Target, an acyl carrier protein from Nostocales (possibly one domain of it): MLFWFNQSKKRDKFLQRPDMSDEEFLHGIQLSSEAARKTVKCCRTELSKSFRLSPEKLYPDDKFRDIISLPTPEWDMMDLLFPLEEALGIGIDEEQVPDWTGKTVTLGGWIVDFLSRPATTIAIKECGDN

Starting antibody Fv: VH: DVKLQESGGGSVKLGGSLKLSCVVSGFTFGNYTMSWVRQTPEKRLELVAVIGMFGSRTYYPDNVKGRFTISRDNAENTLYLQMSSLKSEDTALYYCARDTLTSRSLDYWGQGTSVTVSS VL: DIQLTQSPASLAVSLGQRATISCRASQSVIYYRKNLLHWYQHKPGQPPKLLIKYASTLESGVPARFSGSGSGTDFTLNIHPVEEEDTATYYCQHYYNYPMTFGGGTKLEIK

A model of the two together, with the target as the first chain:
Amino acid sequence: MLFWFNQSKKRDKFLQRPDMSDEEFLHGIQLSSEAARKTVKCCRTELSKSFRLSPEKLYPDDKFRDIISLPTPEWDMMDLLFPLEEALGIGIDEEQVPDWTGKTVTLGGWIVDFLSRPATTIAIKECGDN
Amino acid sequence: DVKLQESGGGSVKLGGSLKLSCVVSGFTFGNYTMSWVRQTPEKRLELVAVIGMFGSRTYYPDNVKGRFTISRDNAENTLYLQMSSLKSEDTALYYCARDTLTSRSLDYWGQGTSVTVSS
Amino acid sequence: DIQLTQSPASLAVSLGQRATISCRASQSVIYYRKNLLHWYQHKPGQPPKLLIKYASTLESGVPARFSGSGSGTDFTLNIHPVEEEDTATYYCQHYYNYPMTFGGGTKLEIK
Repeated sequence: MLFWFNQSKKRDKFLQRPDMSDEEFLHGIQLSSEAARKTVKCCRTELSKSFRLSPEKLYPDDKFRDIISLPTPEWDMMDLLFPLEEALGIGIDEEQVPDWTGKTVTLGGWIVDFLSRPATTIAIKECGDN
Repeated sequence: DVKLQESGGGSVKLGGSLKLSCVVSGFTFGNYTMSWVRQTPEKRLELVAVIGMFGSRTYYPDNVKGRFTISRDNAENTLYLQMSSLKSEDTALYYCARDTLTSRSLDYWGQGTSVTVSS
Repeated sequence: DIQLTQSPASLAVSLGQRATISCRASQSVIYYRKNLLHWYQHKPGQPPKLLIKYASTLESGVPARFSGSGSGTDFTLNIHPVEEEDTATYYCQHYYNYPMTFGGGTKLEIK
């Protein structure tokens, strides 16, 4: 009982707040590229599927670890990275993946870091040239 | 410079217990799912347990479920396997292994620690 | 549980020739268009070493004489030309779902 009660309270933190659109999210992280739009949409969609949230309830300042520590049977980072590769049309290697379990790492901060990495920038340019 | 080092193996009687440890270095331990895999005397490789990055998500195959407990201490960079109610079929070389971030593969393994269960 | 069947169980190959090792899965291991099927080399006294991920992608530092192919349920590891240092047992492994499982292994010897 106490375990289920505590899990419900953790999820309620996200579910009991106003909706935020993808555009509001993008404004909050000061990005507007098509790659940023795809990344924000994909991350919010896939994390919501995995952790039984709504995309509109995930904010840039959410700690990444608070989202991914929610109870779910079987999840690992591949359940986000594979859809993200598909959405961006690129390959994602270890060096492109920012630290996401750090105490101060936010969802928005992770997205900005990921998109700013040289290997990611190069991969997006090469995909767009096709 | 990724390193994984198992310890705590040895000989134990049927029904006994052992606790294995794996100390890791050269990577941010808390970002990785970790696994214990064993090699039987017949040279088969078998999953023993999986633990997620925060220690709350675990998986055990049916043949060890309820007898083995995987745990981790991210502050000490250490993975554990508590084995109880040991059976002869638990005799094996036990490896700790790191699950990759990007491919669902086991990219680094330790040298292994030997467990022998005797009657 | 997905079962992986490797063949042959052992293989003796002359130096410089081709070794071919087969792995068949009891169901498809494709997830988001990737084959979650990997190959490991295990030499006695050493930890297992990841050689190939996603059926065909070589790990960094793995010699080009190793190659992997196949999709869905049928996979092949090729070693050409075979060298003395390739004496080992080779395992396929899937990570499509839990439990991840390994093939029974193929022991390669140089004759």

The site was largely acidic, with target D76, D79, E85, E86 and E94 lying among hydrophobic residues such as M78, F82 and W100. The light chain gathered around target F82, on a helix, while the heavy chain covered target R65 to D79 and D93 to T101.

Binder residues are labelled heavy or light, and numbering is sequential along each chain. All structures and outcomes here were computed by prediction, and none was measured in an experiment. Each variant was built on the best design so far, the incumbent, and compared with it.

## Variant 1: light 31

Y to S at light position 31 made predicted binding far weaker. In CDR-L1, the tyrosine had hydrogen-bonded to target D79 and rested against F82. The variant could not be placed reliably, but serine was probably too short to reach either partner.

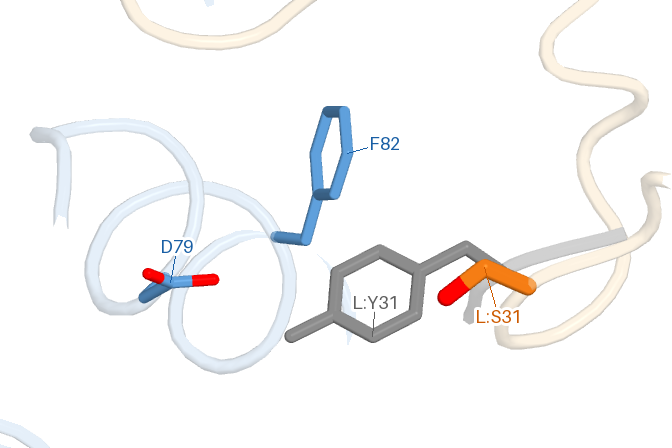
Y (gray) to S (orange) at light position 31, overlaid on the earlier pose, with target D79 and F82 in blue. In every panel, a dashed line is a polar contact in that particular model; the discussion ignores those that don't recur across predictions.

## Variant 2: heavy 57 and 101

R to T at heavy position 57, with L to G at heavy position 101, came out behind in the prediction. In CDR-H2, arginine's hydrogen bonds to the target backbone at I68 and L70 gave way to glancing contact with T72 and P73. In CDR-H3, leucine had touched target E94, V97 and W100, whereas glycine made backbone hydrogen bonds with M77 and M78. Neighbouring contacts shifted too, and the mutations' costs could not be separated.

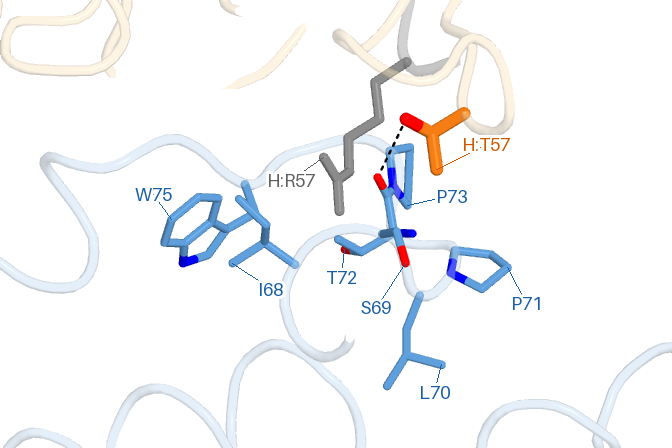
R to T at heavy position 57, near target I68, L70, T72 and P73.

## Variant 3: heavy 101 and light 54

With L to D at heavy position 101 and Y to N at light position 54, predicted affinity fell sharply. The leucine had lain against target E94, V97 and W100, and the CDR-L2 tyrosine against F82. No dependable pose emerged. Placing an acid beside E94, removing a ring from F82, or both could have been responsible.

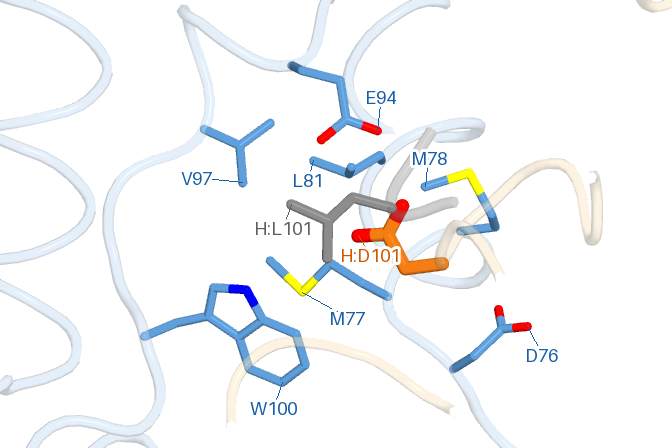
L to D at heavy position 101, overlaid on the earlier pose near target E94, V97 and W100.

## Variant 4: heavy 102

T to R at heavy position 102 left the variant far behind in the prediction. The threonine had fitted against target D93 and E94. Arginine might seem a natural partner for those acids, but the binding geometry became uncertain, perhaps because its bulk did not fit.

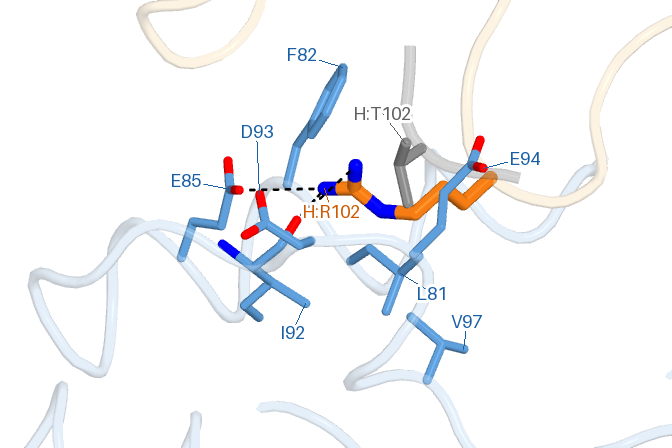
T to R at heavy position 102, near target D93 and E94.

## Variant 5: heavy 53 and 54

The variant with M to P at heavy position 53 and F to L at heavy position 54 was predicted to bind far more tightly, and became the incumbent. Methionine had touched target W75, W100 and T101, and proline kept W100. Leucine retained phenylalanine's contacts with target R65, I68 and T101, but not S69.

The heavy G30 backbone gained a hydrogen bond to target T101, while heavy N31 lost its bond to target D99. A stiffer, less bulky CDR-H2 may have seated better, though neither mutation was tested alone.

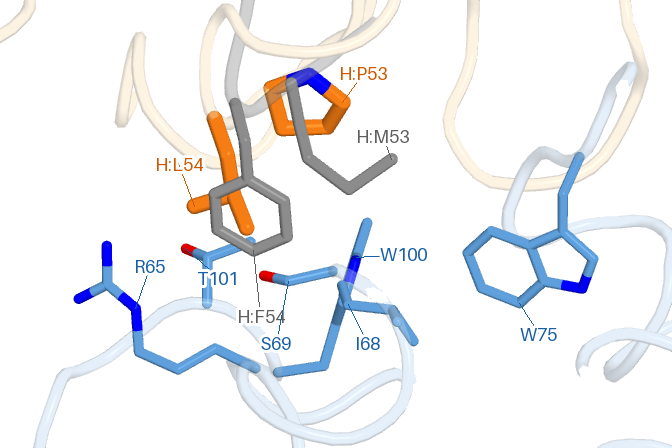
M to P at heavy position 53 and F to L at 54, near target R65, I68, W100 and T101.

## Variant 6: light 34 and 36

K to Q at light position 34 and L to R at light position 36 together weakened predicted binding greatly. Both original residues had touched target F82, and the lysine had formed a salt bridge with E85. With no trustworthy pose, the lost charge pair and a new charge beside F82 both remained plausible causes.

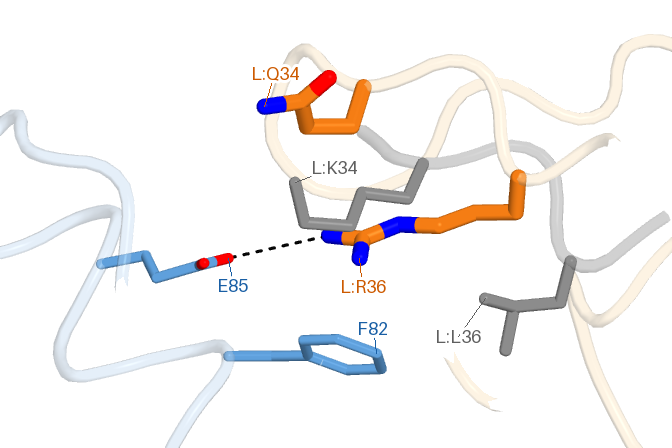
K to Q at light position 34 and L to R at 36, near target F82 and E85.

## Variant 7: light 34

After K to L at light position 34 alone, predicted affinity dropped steeply. The complex was not modelled with confidence. Leucine could in principle suit target F82, but it could not pair with E85, which suggested that lysine's charge mattered.

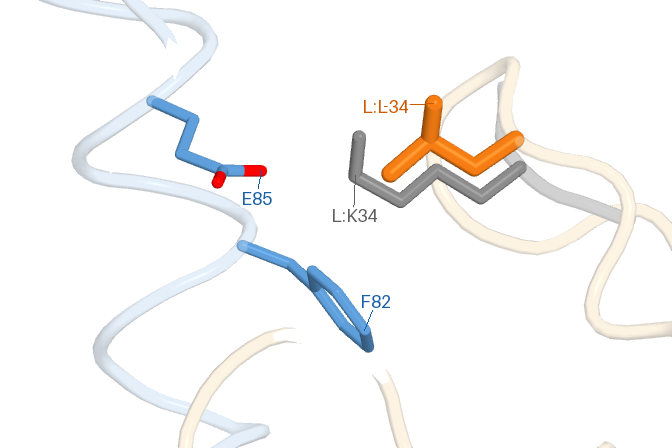
K to L at light position 34, near target F82 and E85.

## Variant 8: light 31

Y to K at light position 31 left predicted binding about level, and the incumbent stayed. Lysine gave up tyrosine's contact with target F82 but replaced the hydrogen bond to D79 with a salt bridge. Unlike serine, it apparently had enough reach to compensate.

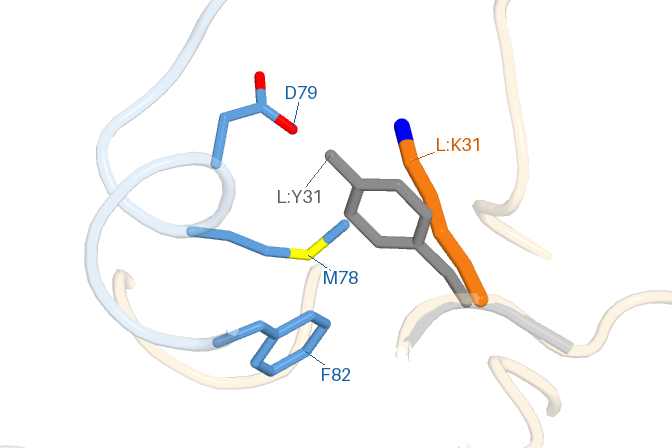
Y to K at light position 31, near target M78, D79 and F82.

## Variant 9: heavy 54

With L to H at heavy position 54, the antibody was predicted to bind far more weakly. Leucine had nestled against target R65, I68 and T101, whereas the histidine variant found no convincing placement. Since phenylalanine had also fitted here, polarity seemed a likelier problem than ring size.

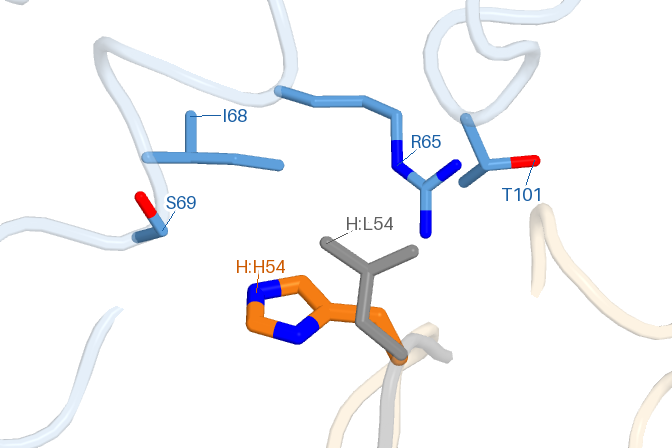
L to H at heavy position 54, near target R65, I68 and T101.

## Variant 10: heavy 57

R to N at heavy position 57 lowered predicted affinity. Arginine had hydrogen-bonded to the target backbone at I68, L70 and T72, but asparagine only grazed I68 and T72. Although heavy Y59 gained contact with target E74, the backbone seemed to need a longer hydrogen-bond donor, consistent with the earlier threonine variant.

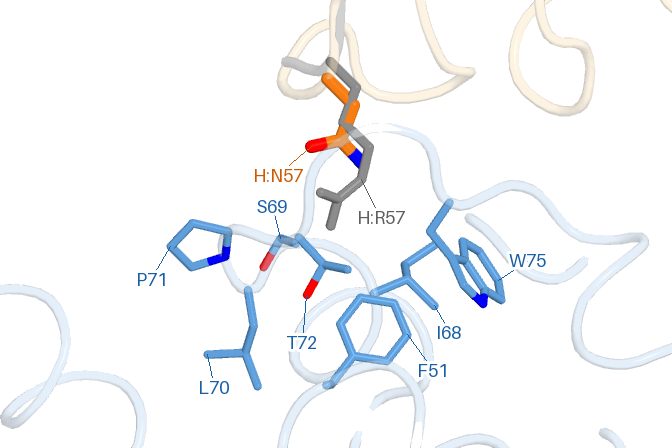
R to N at heavy position 57, near target I68, L70 and T72.

## Variant 11: light 31 and 36

Y to L at light position 31, paired with L to V at light position 36, came out far behind in the prediction. Light L31 still touched target F82 but could not hydrogen-bond to D79. The shorter light V36 lost its hold on F82. Either loss could have contributed.

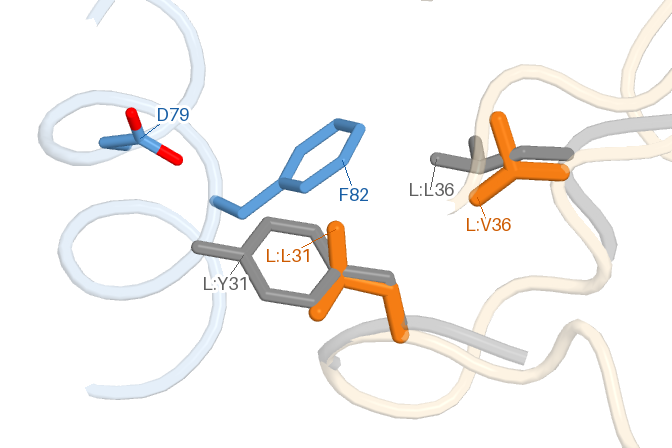
Y to L at light position 31 and L to V at 36, near target D79 and F82.

## Variant 12: light 31

Y to L at light position 31 was enough by itself to make predicted binding much weaker. Here leucine kept no lasting contact with target D79 or F82. Taken with serine and lysine, this pointed to a need for a long, polar side chain able to engage D79.

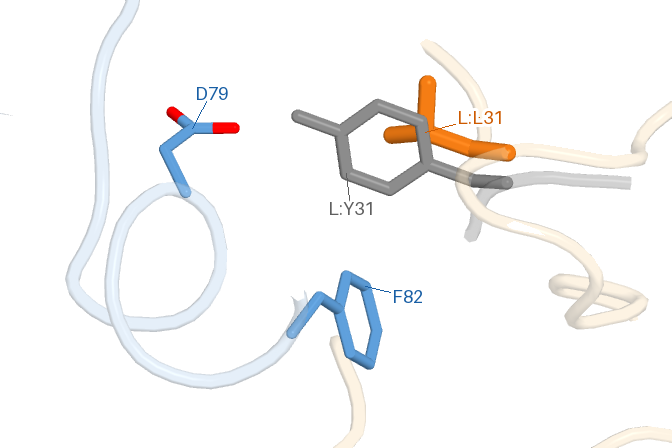
Y to L at light position 31, near target D79 and F82.

## Variant 13: light 96

With Y to R at light position 96, predicted affinity rose, and the mutation was carried forward. Neither residue at this CDR-L3 position consistently touched the target, although heavy N31 gained a hydrogen bond to the target T101 backbone. Added positive charge may have suited the acidic surface, but no direct contact explained the gain.

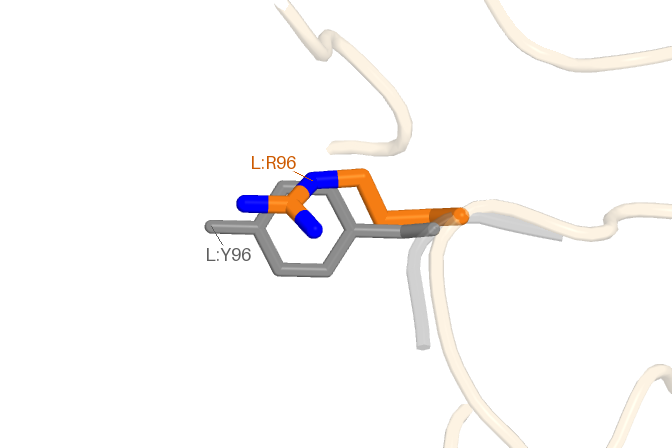
Y to R at light position 96, with no target residue close enough to draw.

## Variant 14: light 34

K to L at light position 34, now on the new incumbent, again made predicted binding far weaker. This time leucine was modelled against target F82, as lysine had been, while the salt bridge to E85 was gone. That strengthened the inference that hydrophobic contact alone was insufficient here.

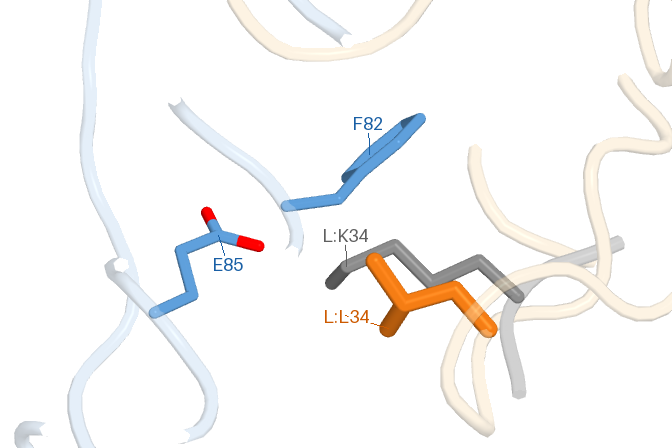
K to L at light position 34, beside target F82 and E85.

## Variant 15: heavy 99

D to V at heavy position 99 came out ahead in the prediction and joined the incumbent. Neither side chain at this CDR-H3 position held a stable contact with the target, so contacts left the result unexplained. Removing an acid may have eased long-range repulsion or altered the loop's shape.

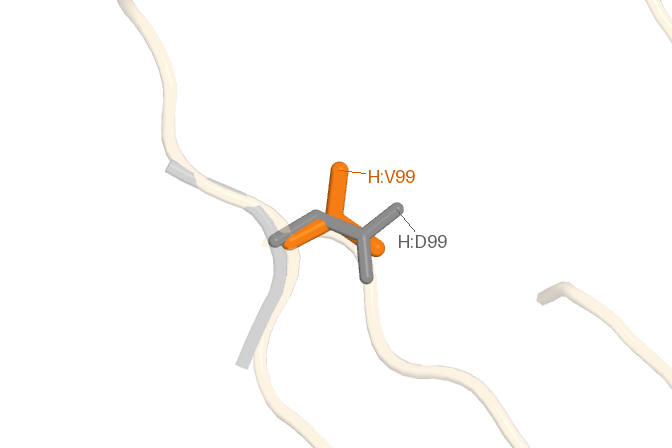
D to V at heavy position 99, with no target residue close enough to draw.

## Variant 16: heavy 59 and light 36

Y to L at heavy position 59 and L to I at light position 36 left predicted affinity essentially unchanged, and neither was kept. The tyrosine had brushed target P73, E74 and W75, while its replacement settled against E74. Heavy L101 also gained contact with target M77. Light I36 preserved leucine's contacts with target M78 and F82, suggesting that a similarly sized hydrophobic residue could serve.

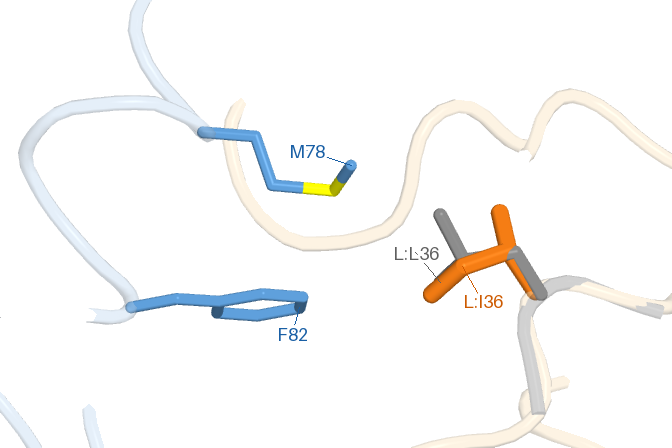
L to I at light position 36, near target M78 and F82.

## Variant 17: light 98

Y to S at light position 98 roughly tied with the incumbent in the prediction and was not adopted. A faint contact with target E74 became a hydrogen bond. Such bonds compete with water, which may explain the lack of benefit.

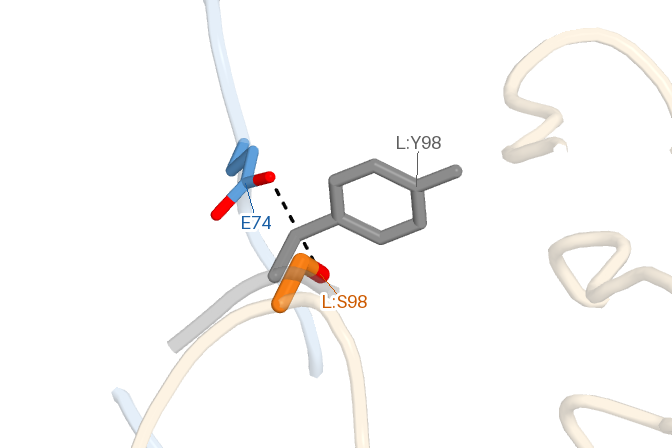
Y to S at light position 98, near target E74.

## What the predictions favoured

The best design was variant 15, predicted to bind far more tightly than the start, with a confidently modelled interface. It carried heavy P53, L54 and V99, and light R96.

Its sequence: VH: DVKLQESGGGSVKLGGSLKLSCVVSGFTFGNYTMSWVRQTPEKRLELVAVIGPLGSRTYYPDNVKGRFTISRDNAENTLYLQMSSLKSEDTALYYCARVTLTSRSLDYWGQGTSVTVSS VL: DIQLTQSPASLAVSLGQRATISCRASQSVIYYRKNLLHWYQHKPGQPPKLLIKYASTLESGVPARFSGSGSGTDFTLNIHPVEEEDTATYYCQHYRNYPMTFGGGTKLEIK

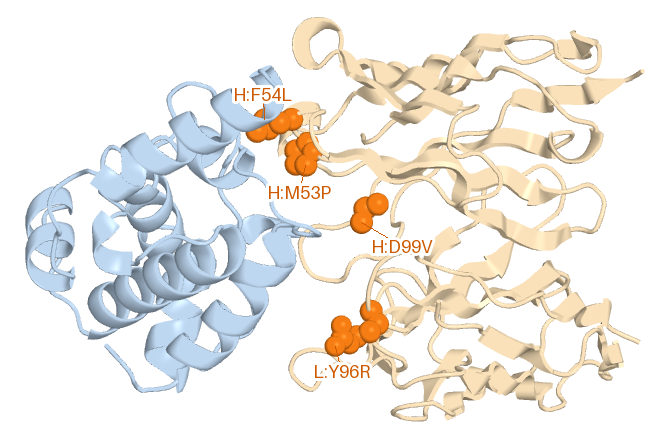
The whole final complex, with the target pale blue, the binder pale orange and the mutated side chains as orange spheres.

On the light chain, the predictions favoured surrounding target F82 while pairing with nearby acids. That meant tyrosine or lysine at light 31 for target D79, lysine at light 34 for E85, and a leucine-sized hydrophobic residue at light 36.

On the heavy chain, they favoured P53 with nonpolar L54, the long donor R57 for the target backbone, and hydrophobic L101 with compact T102 near target E94. Heavy R104 paired with target D76 and D79, and light R33 with E86, though neither was varied. Away from direct contact, both retained mutations made the binder's net charge more positive.

The changes to avoid, by these predictions, were shortening or removing the side chains that reached target D79, E85 or the backbone around L70, and introducing histidine at heavy 54 or bulky arginine at heavy 102.